The target was the bacterial REDY-like protein HapK.

Target sequence: MPKEIILYNLKDAVTDEEYQRYCADKKGPLIKSLPSCNDFTLVRITGSQKGEIPYAYVGIVDVTSIEDWKRDASSEPFQGFLKEWIPMVKDFHILMGSEVYGR

Starting minibinder sequence: SPTETFTVKTKEAVLNIIVQDNGPMNFIGSPGSDGYYEDGILHISVKLSSKEIADEVIKQLKELLSGSDRKFDLKTEFKDNILRIEIKNLPQ

Predicted structure:
Amino acid sequence: MPKEIILYNLKDAVTDEEYQRYCADKKGPLIKSLPSCNDFTLVRITGSQKGEIPYAYVGIVDVTSIEDWKRDASSEPFQGFLKEWIPMVKDFHILMGSEVYGR
Amino acid sequence: SPTETFTVKTKEAVLNIIVQDNGPMNFIGSPGSDGYYEDGILHISVKLSSKEIADEVIKQLKELLSGSDRKFDLKTEFKDNILRIEIKNLPQ
């Protein structure tokens, strides 16, 4: 199953509490409403064996296909989401992958 | 510097280019487009049916990039109904 994976940090002025409330109220429901979204998991990283935590958050979307996701990611609801989300985050990397062992 | 999003929107493609200080440039685009970041350059390919639409994409992109405080090098090529774009964020 293809996956869209996003690694990122919050901008300095954005607290974890504020961001997690935004995720519960806005980001989570928006992502889960997309036709290409089979599942969405958002993880706050709480530890690192190398000391510093390079990314505080990992978002993982199981998608029906990368092309289906691109269609949803270019939609008006997603564009509205981007305008809200991008100002809150930094250091993000967007990765695409496929499941090699699953649940 | 704040993260910037440059959105090109035409009847055949939507291209979002996201520029940040501490990370790659990222690309989020409509079907038929793809992007990857390598050696400081964002590479984009997008299938477009005509040169006229490709020229519209290039025009919008040039206008958006010129409006930024950041400096960019932009290279484009339209061949075989694929517009290839390379964007490099130049140091100050």

All structures and outcomes were computed rather than measured, with changes in binding judged from how a prediction model scored each variant's interface.

## Step 1: I28A

The edit I28A, in the binder's third strand, was predicted to be very harmful. Ile28 had rested against the target's Leu82 and Ile94, and with alanine there the binder could not be placed with confidence. A lone methyl group was probably too small to cover this hydrophobic pair. The starting design remained the current lead.

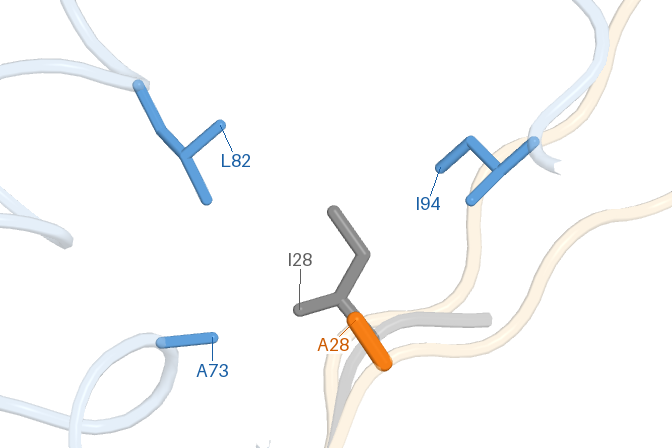
I28A near the target's Ala73, Leu82 and Ile94, with the old side chain in gray, the new one in orange and target residues in blue. These views use one predicted model apiece and draw its polar contacts as dashes; a bond that most other predictions lack is treated as absent in the text.

## Step 2: P31I

Predicted affinity fell with the loop edit P31I, which was not kept. Isoleucine lay against the target's Lys70 and Arg71 just as proline had, so the contacts did not explain the loss. The proline ring may have held the loop in a favorable shape.

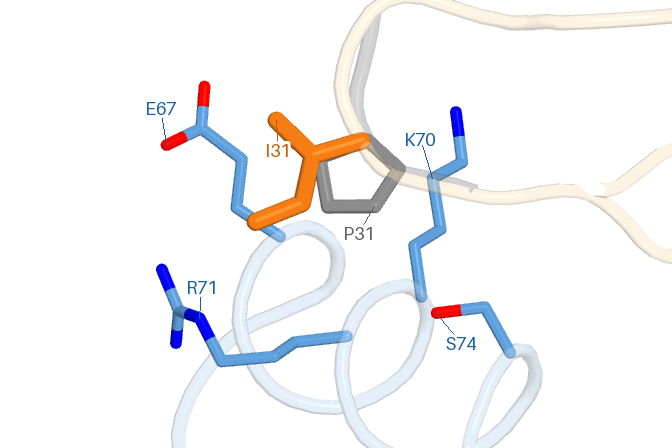
P31I beside the target's Glu67, Lys70, Arg71 and Ser74.

## Step 3: Q20S

Q20S, in the second strand, was predicted to be harmless, and the current lead stood. Gln20 had touched the target's Asp91 and Phe92 and hydrogen-bonded to their backbone, whereas the shorter serine made no lasting contact. The glutamine's interactions apparently brought little net benefit.

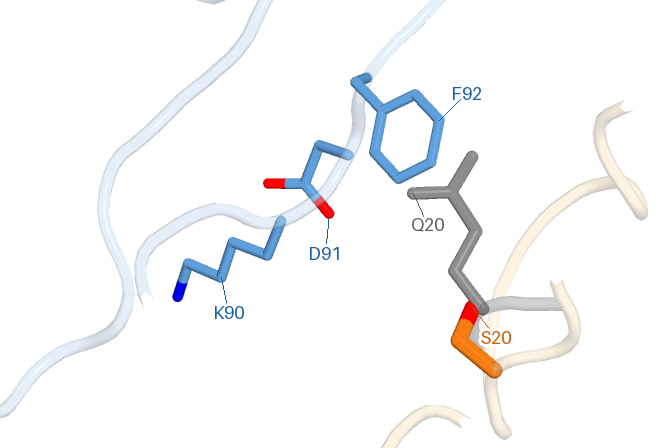
Q20S with the target's Lys90, Asp91 and Phe92.

## Step 4: S33E

The fourth-strand edit S33E was inferior by the score and was dropped. Ser33 had hydrogen-bonded through its backbone to the target's Lys70, while the glutamate variant had no reliably modelled binding position. A larger, charged side chain may have unsettled this segment, though no contacts were available to confirm it.

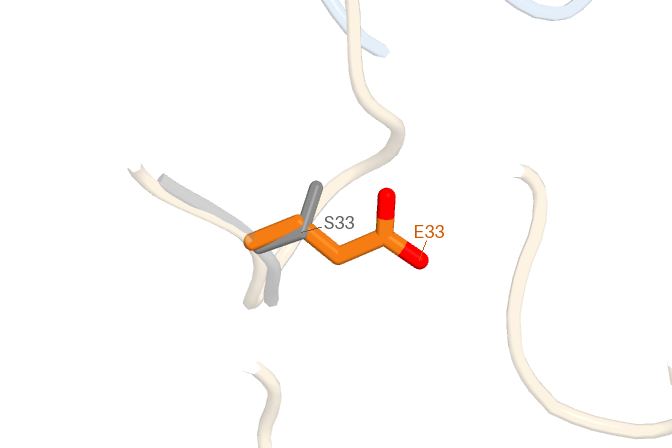
S33E, with no target residue near enough to be drawn.

## Step 5: Q20N

Q20N left predicted affinity about level and was not adopted. One methylene shorter than glutamine, asparagine only grazed the target's Asp91 and Phe92 and lost the bonds to their backbone. The binder's Asn26 gained a hydrogen bond to the Phe92 backbone, but the serine variant had already suggested that there was little loss to offset.

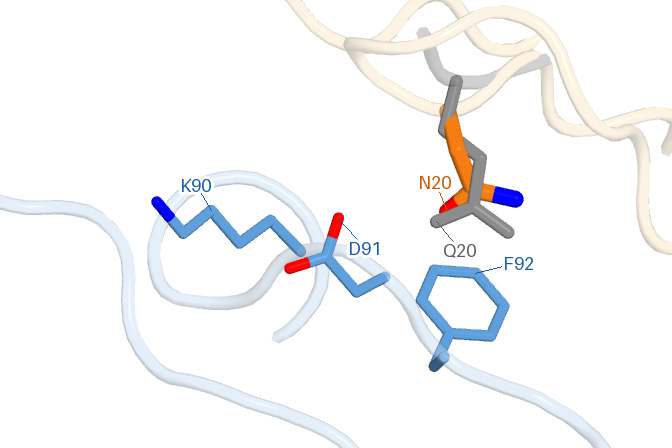
Q20N next to the target's Lys90, Asp91 and Phe92.

## Step 6: D34Y

D34Y, in the fourth strand, was predicted to be harmful and was set aside. Asp34 had formed a salt bridge with the target's Lys70, which the neutral tyrosine scarcely reached. Losing the charge pair probably outweighed the new hydrogen bonds from the binder's Asn26 to the target backbone at Phe92 and Ile94.

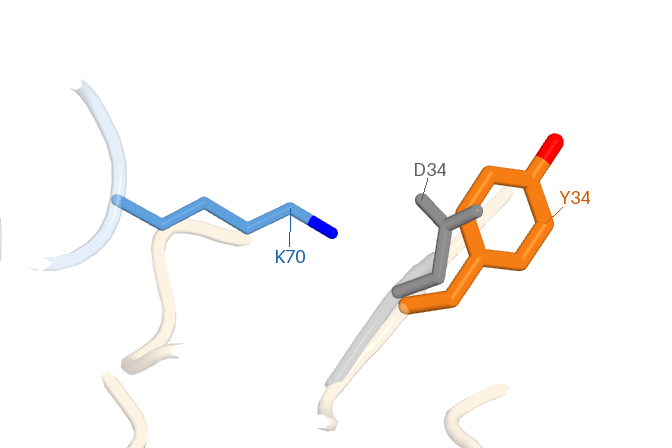
D34Y alongside the target's Lys70.

## Step 7: I28L

With I28L, predicted affinity fell, so isoleucine stayed. Its packing against the target's Leu82 and Ile94 gave way to a complex of uncertain arrangement. Leucine has the same size as isoleucine but branches one carbon farther out. Together with the alanine result, this suggested that the site depended on shape as well as hydrophobic bulk.

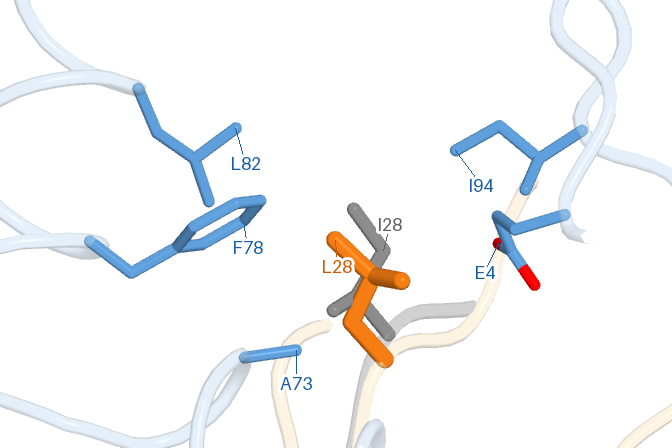
I28L among the target's Glu4, Ala73, Phe78, Leu82 and Ile94.

## Step 8: I18V

By the score, the second-strand edit I18V was inferior to the current lead, which was still the starting design. Valine met the same target residues as isoleucine, Ile86 and Phe92. Having one carbon fewer may have loosened the fit in this setting, but the contacts alone did not account for the decline.

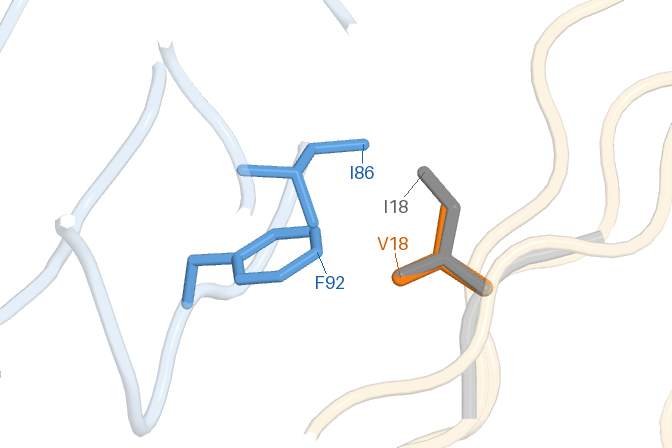
I18V with the target's Ile86 and Phe92.

## Step 9: T5L

Predicted affinity rose with T5L, in the first strand, and this variant became the current lead. Thr5 had only brushed the target's Ile86, whereas leucine packed against both Leu82 and Ile86. A longer, nonpolar side chain plausibly suited this hydrophobic helix face better than a short one bearing a hydroxyl.

Other binder residues may have contributed: Asn16 settled against the target's Leu82, and Asn26 gained hydrogen bonds to the target backbone at Phe92 and Ile94.

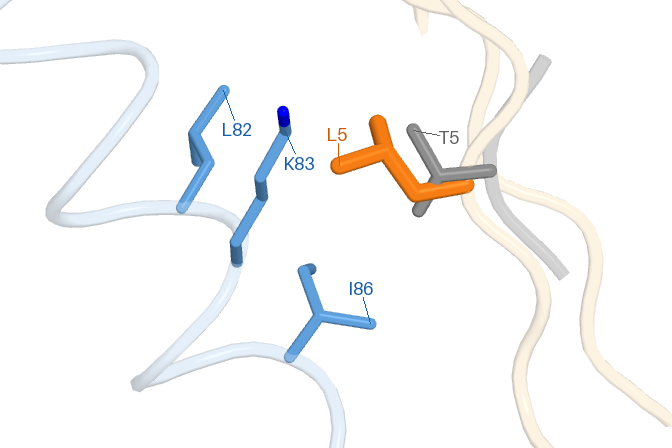
T5L beside the target's Leu82, Lys83 and Ile86.

## Step 10: S45T

S45T, in the fifth strand, was neutral by the score and was not carried forward. Neither serine nor threonine engaged the target consistently, so the added methyl group presumably had nothing to act on across the interface.

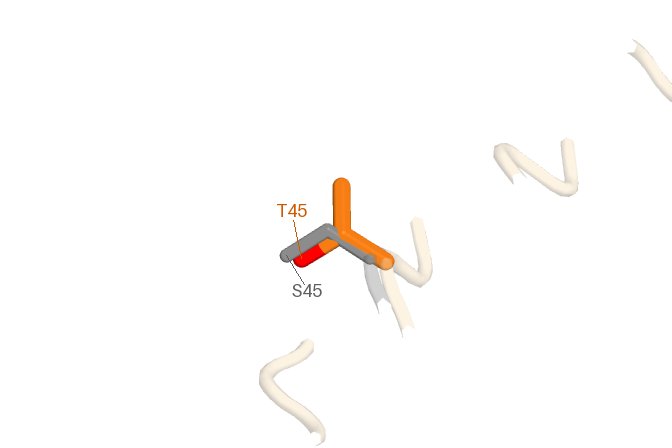
S45T, with no target residue within drawing range.

## Step 11: Q20F

Q20F made no clear difference to predicted affinity, and the current lead was unchanged. Phenylalanine leaned on the target's Phe92 but could not reproduce glutamine's hydrogen bonds to the backbone there and at Asp91.

Elsewhere, the backbone of the binder's Gly32 gained a hydrogen bond to the target's Glu67. The binder's Leu5 and Pro24 lost their packing against the target's Leu82 and His93, respectively, and its Asn26 lost the bond to the target's Ile94. The gains and losses seemed to balance.

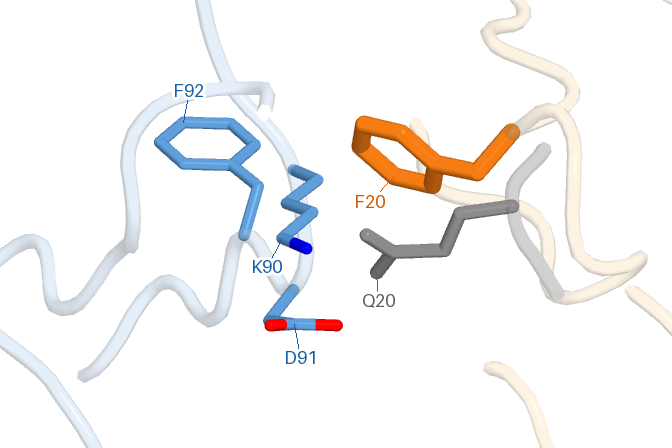
Q20F near the target's Lys90, Asp91 and Phe92.

## Step 12: Q20E

Q20E was superior by the score and joined T5L in the current lead. Glutamate preserved glutamine's packing and hydrogen bonds to the target backbone at Asp91 and Phe92, although it brought a negative charge close to that of Asp91. A carboxylate is a strong acceptor for backbone NH groups, which may have outweighed the repulsion.

The contacts of the binder's Gly32, Leu5, Pro24 and Asn26 shifted just as they had with Q20F. Since those shifts had brought no net gain then, the acidic group was the likelier cause.

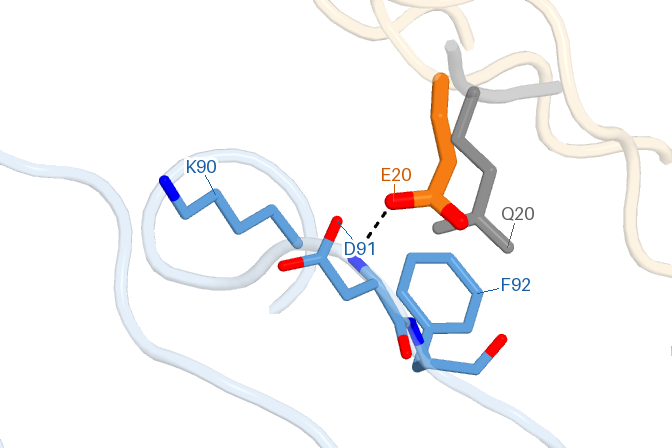
Q20E alongside the target's Lys90, Asp91 and Phe92.

## Step 13: I18V

Repeated on the design carrying Leu5 and Glu20, I18V was predicted to be harmless, though it was not retained. Ile18 now packed only against the target's Phe92, while valine reached both Ile86 and Phe92. The contrast with step 8 suggested that the cost of trimming this side chain depended on the surrounding interface.

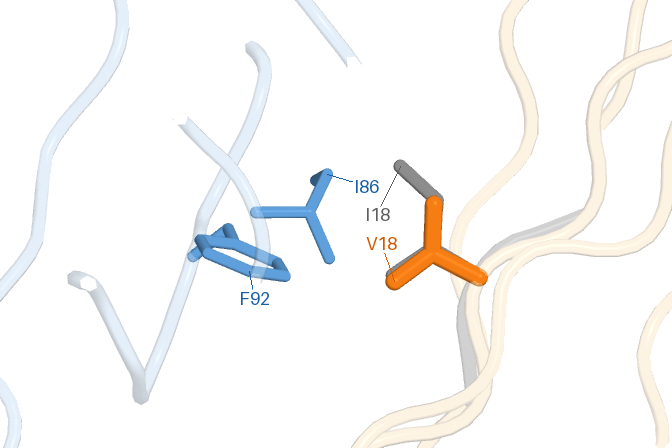
I18V next to the target's Ile86 and Phe92.

## Step 14: E4K

Predicted affinity held steady with the first-strand edit E4K, which was not kept. Both glutamate and lysine merely skimmed the target's Ile86, and the binder's Asn26 picked up a contact with the target's Ile94. Reversing the charge probably mattered little because this position had no charged partner on the target.

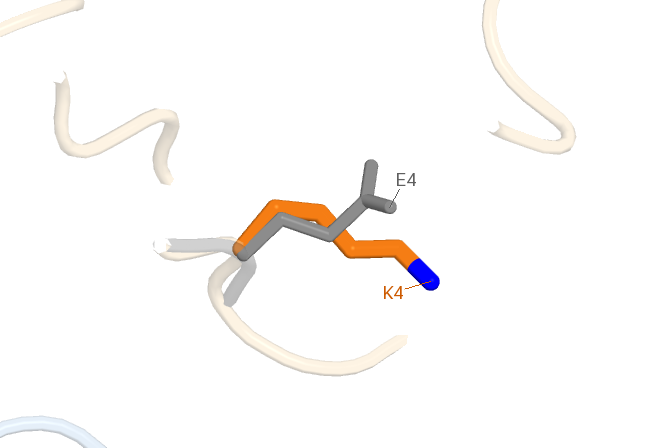
E4K in the binder, with no target residue close enough to appear.

## Step 15: E20D

E20D was on a par with the current lead by the score, so Glu20 stayed. Aspartate maintained the hydrogen bonds to the target backbone at Asp91 and Phe92, still sat near the charge of Asp91, and packed against Lys90 and Phe92. Unlike the similarly sized asparagine, it held those bonds, supporting the idea that this site favored a carboxylate.

The binder's Thr3 also gained contact with the target's Phe92, and its Leu5 with the target's Leu82 and Lys83, while its Ile28 lost touch with Leu82.

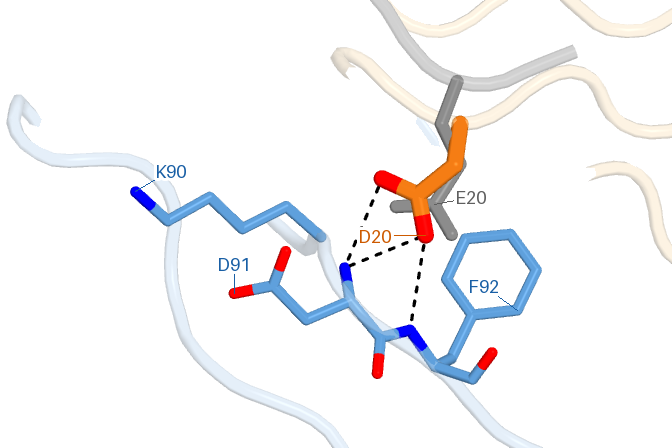
E20D with the target's Lys90, Asp91 and Phe92.

## Step 16: E4D

E4D was predicted to be neither helpful nor harmful and was left out. Like glutamate, the shorter aspartate made only glancing contact with the target's Ile86. Neither length nor charge appeared to count for much at this peripheral binder position.

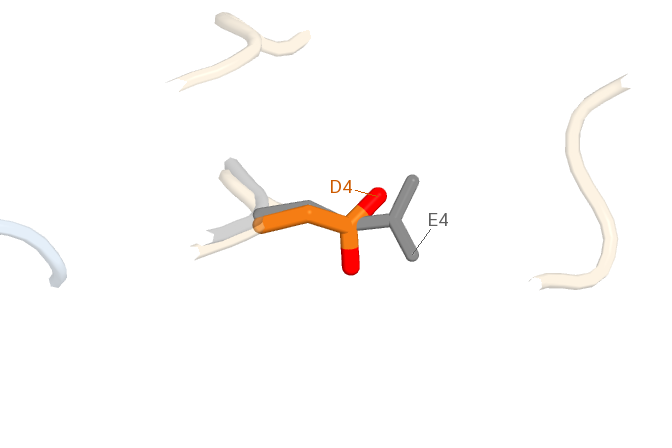
E4D in the binder, with no target residue near enough to show.

## The final design

The best design overall came from step 12 and carried T5L and Q20E. It was far superior to the starting design by the score, and its interface was modelled with confidence.

Final sequence: SPTELFTVKTKEAVLNIIVEDNGPMNFIGSPGSDGYYEDGILHISVKLSSKEIADEVIKQLKELLSGSDRKFDLKTEFKDNILRIEIKNLPQ

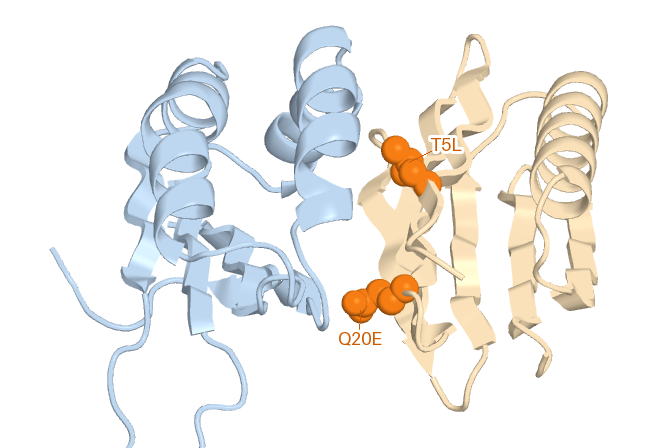
The whole final complex, with the target in pale blue, the binder in pale orange and the side chains changed by T5L and Q20E as orange spheres.

## What the predictions favored

The predictions favored well-fitted nonpolar side chains over the target's Leu82, Ile86, Phe92 and Ile94. In the binder, that meant leucine at position 5 and isoleucine at 28, with isoleucine the safer choice at 18. At position 20, facing the target backbone at Asp91 and Phe92, they favored an acid, either glutamate or aspartate. Around the target's Lys70, they favored keeping the binder's Pro31, Ser33 and salt-bridging Asp34.

Binder positions 4 and 45 tolerated the edits tried. Other final contacts, including the hydrogen bond from the binder's Thr3 to the target's Lys11 and the salt bridge from its Lys9 to the target's Glu76, went untested. By these predictions, the changes to avoid were isoleucine at 31, glutamate at 33, tyrosine at 34, and reshaping or, above all, shrinking Ile28.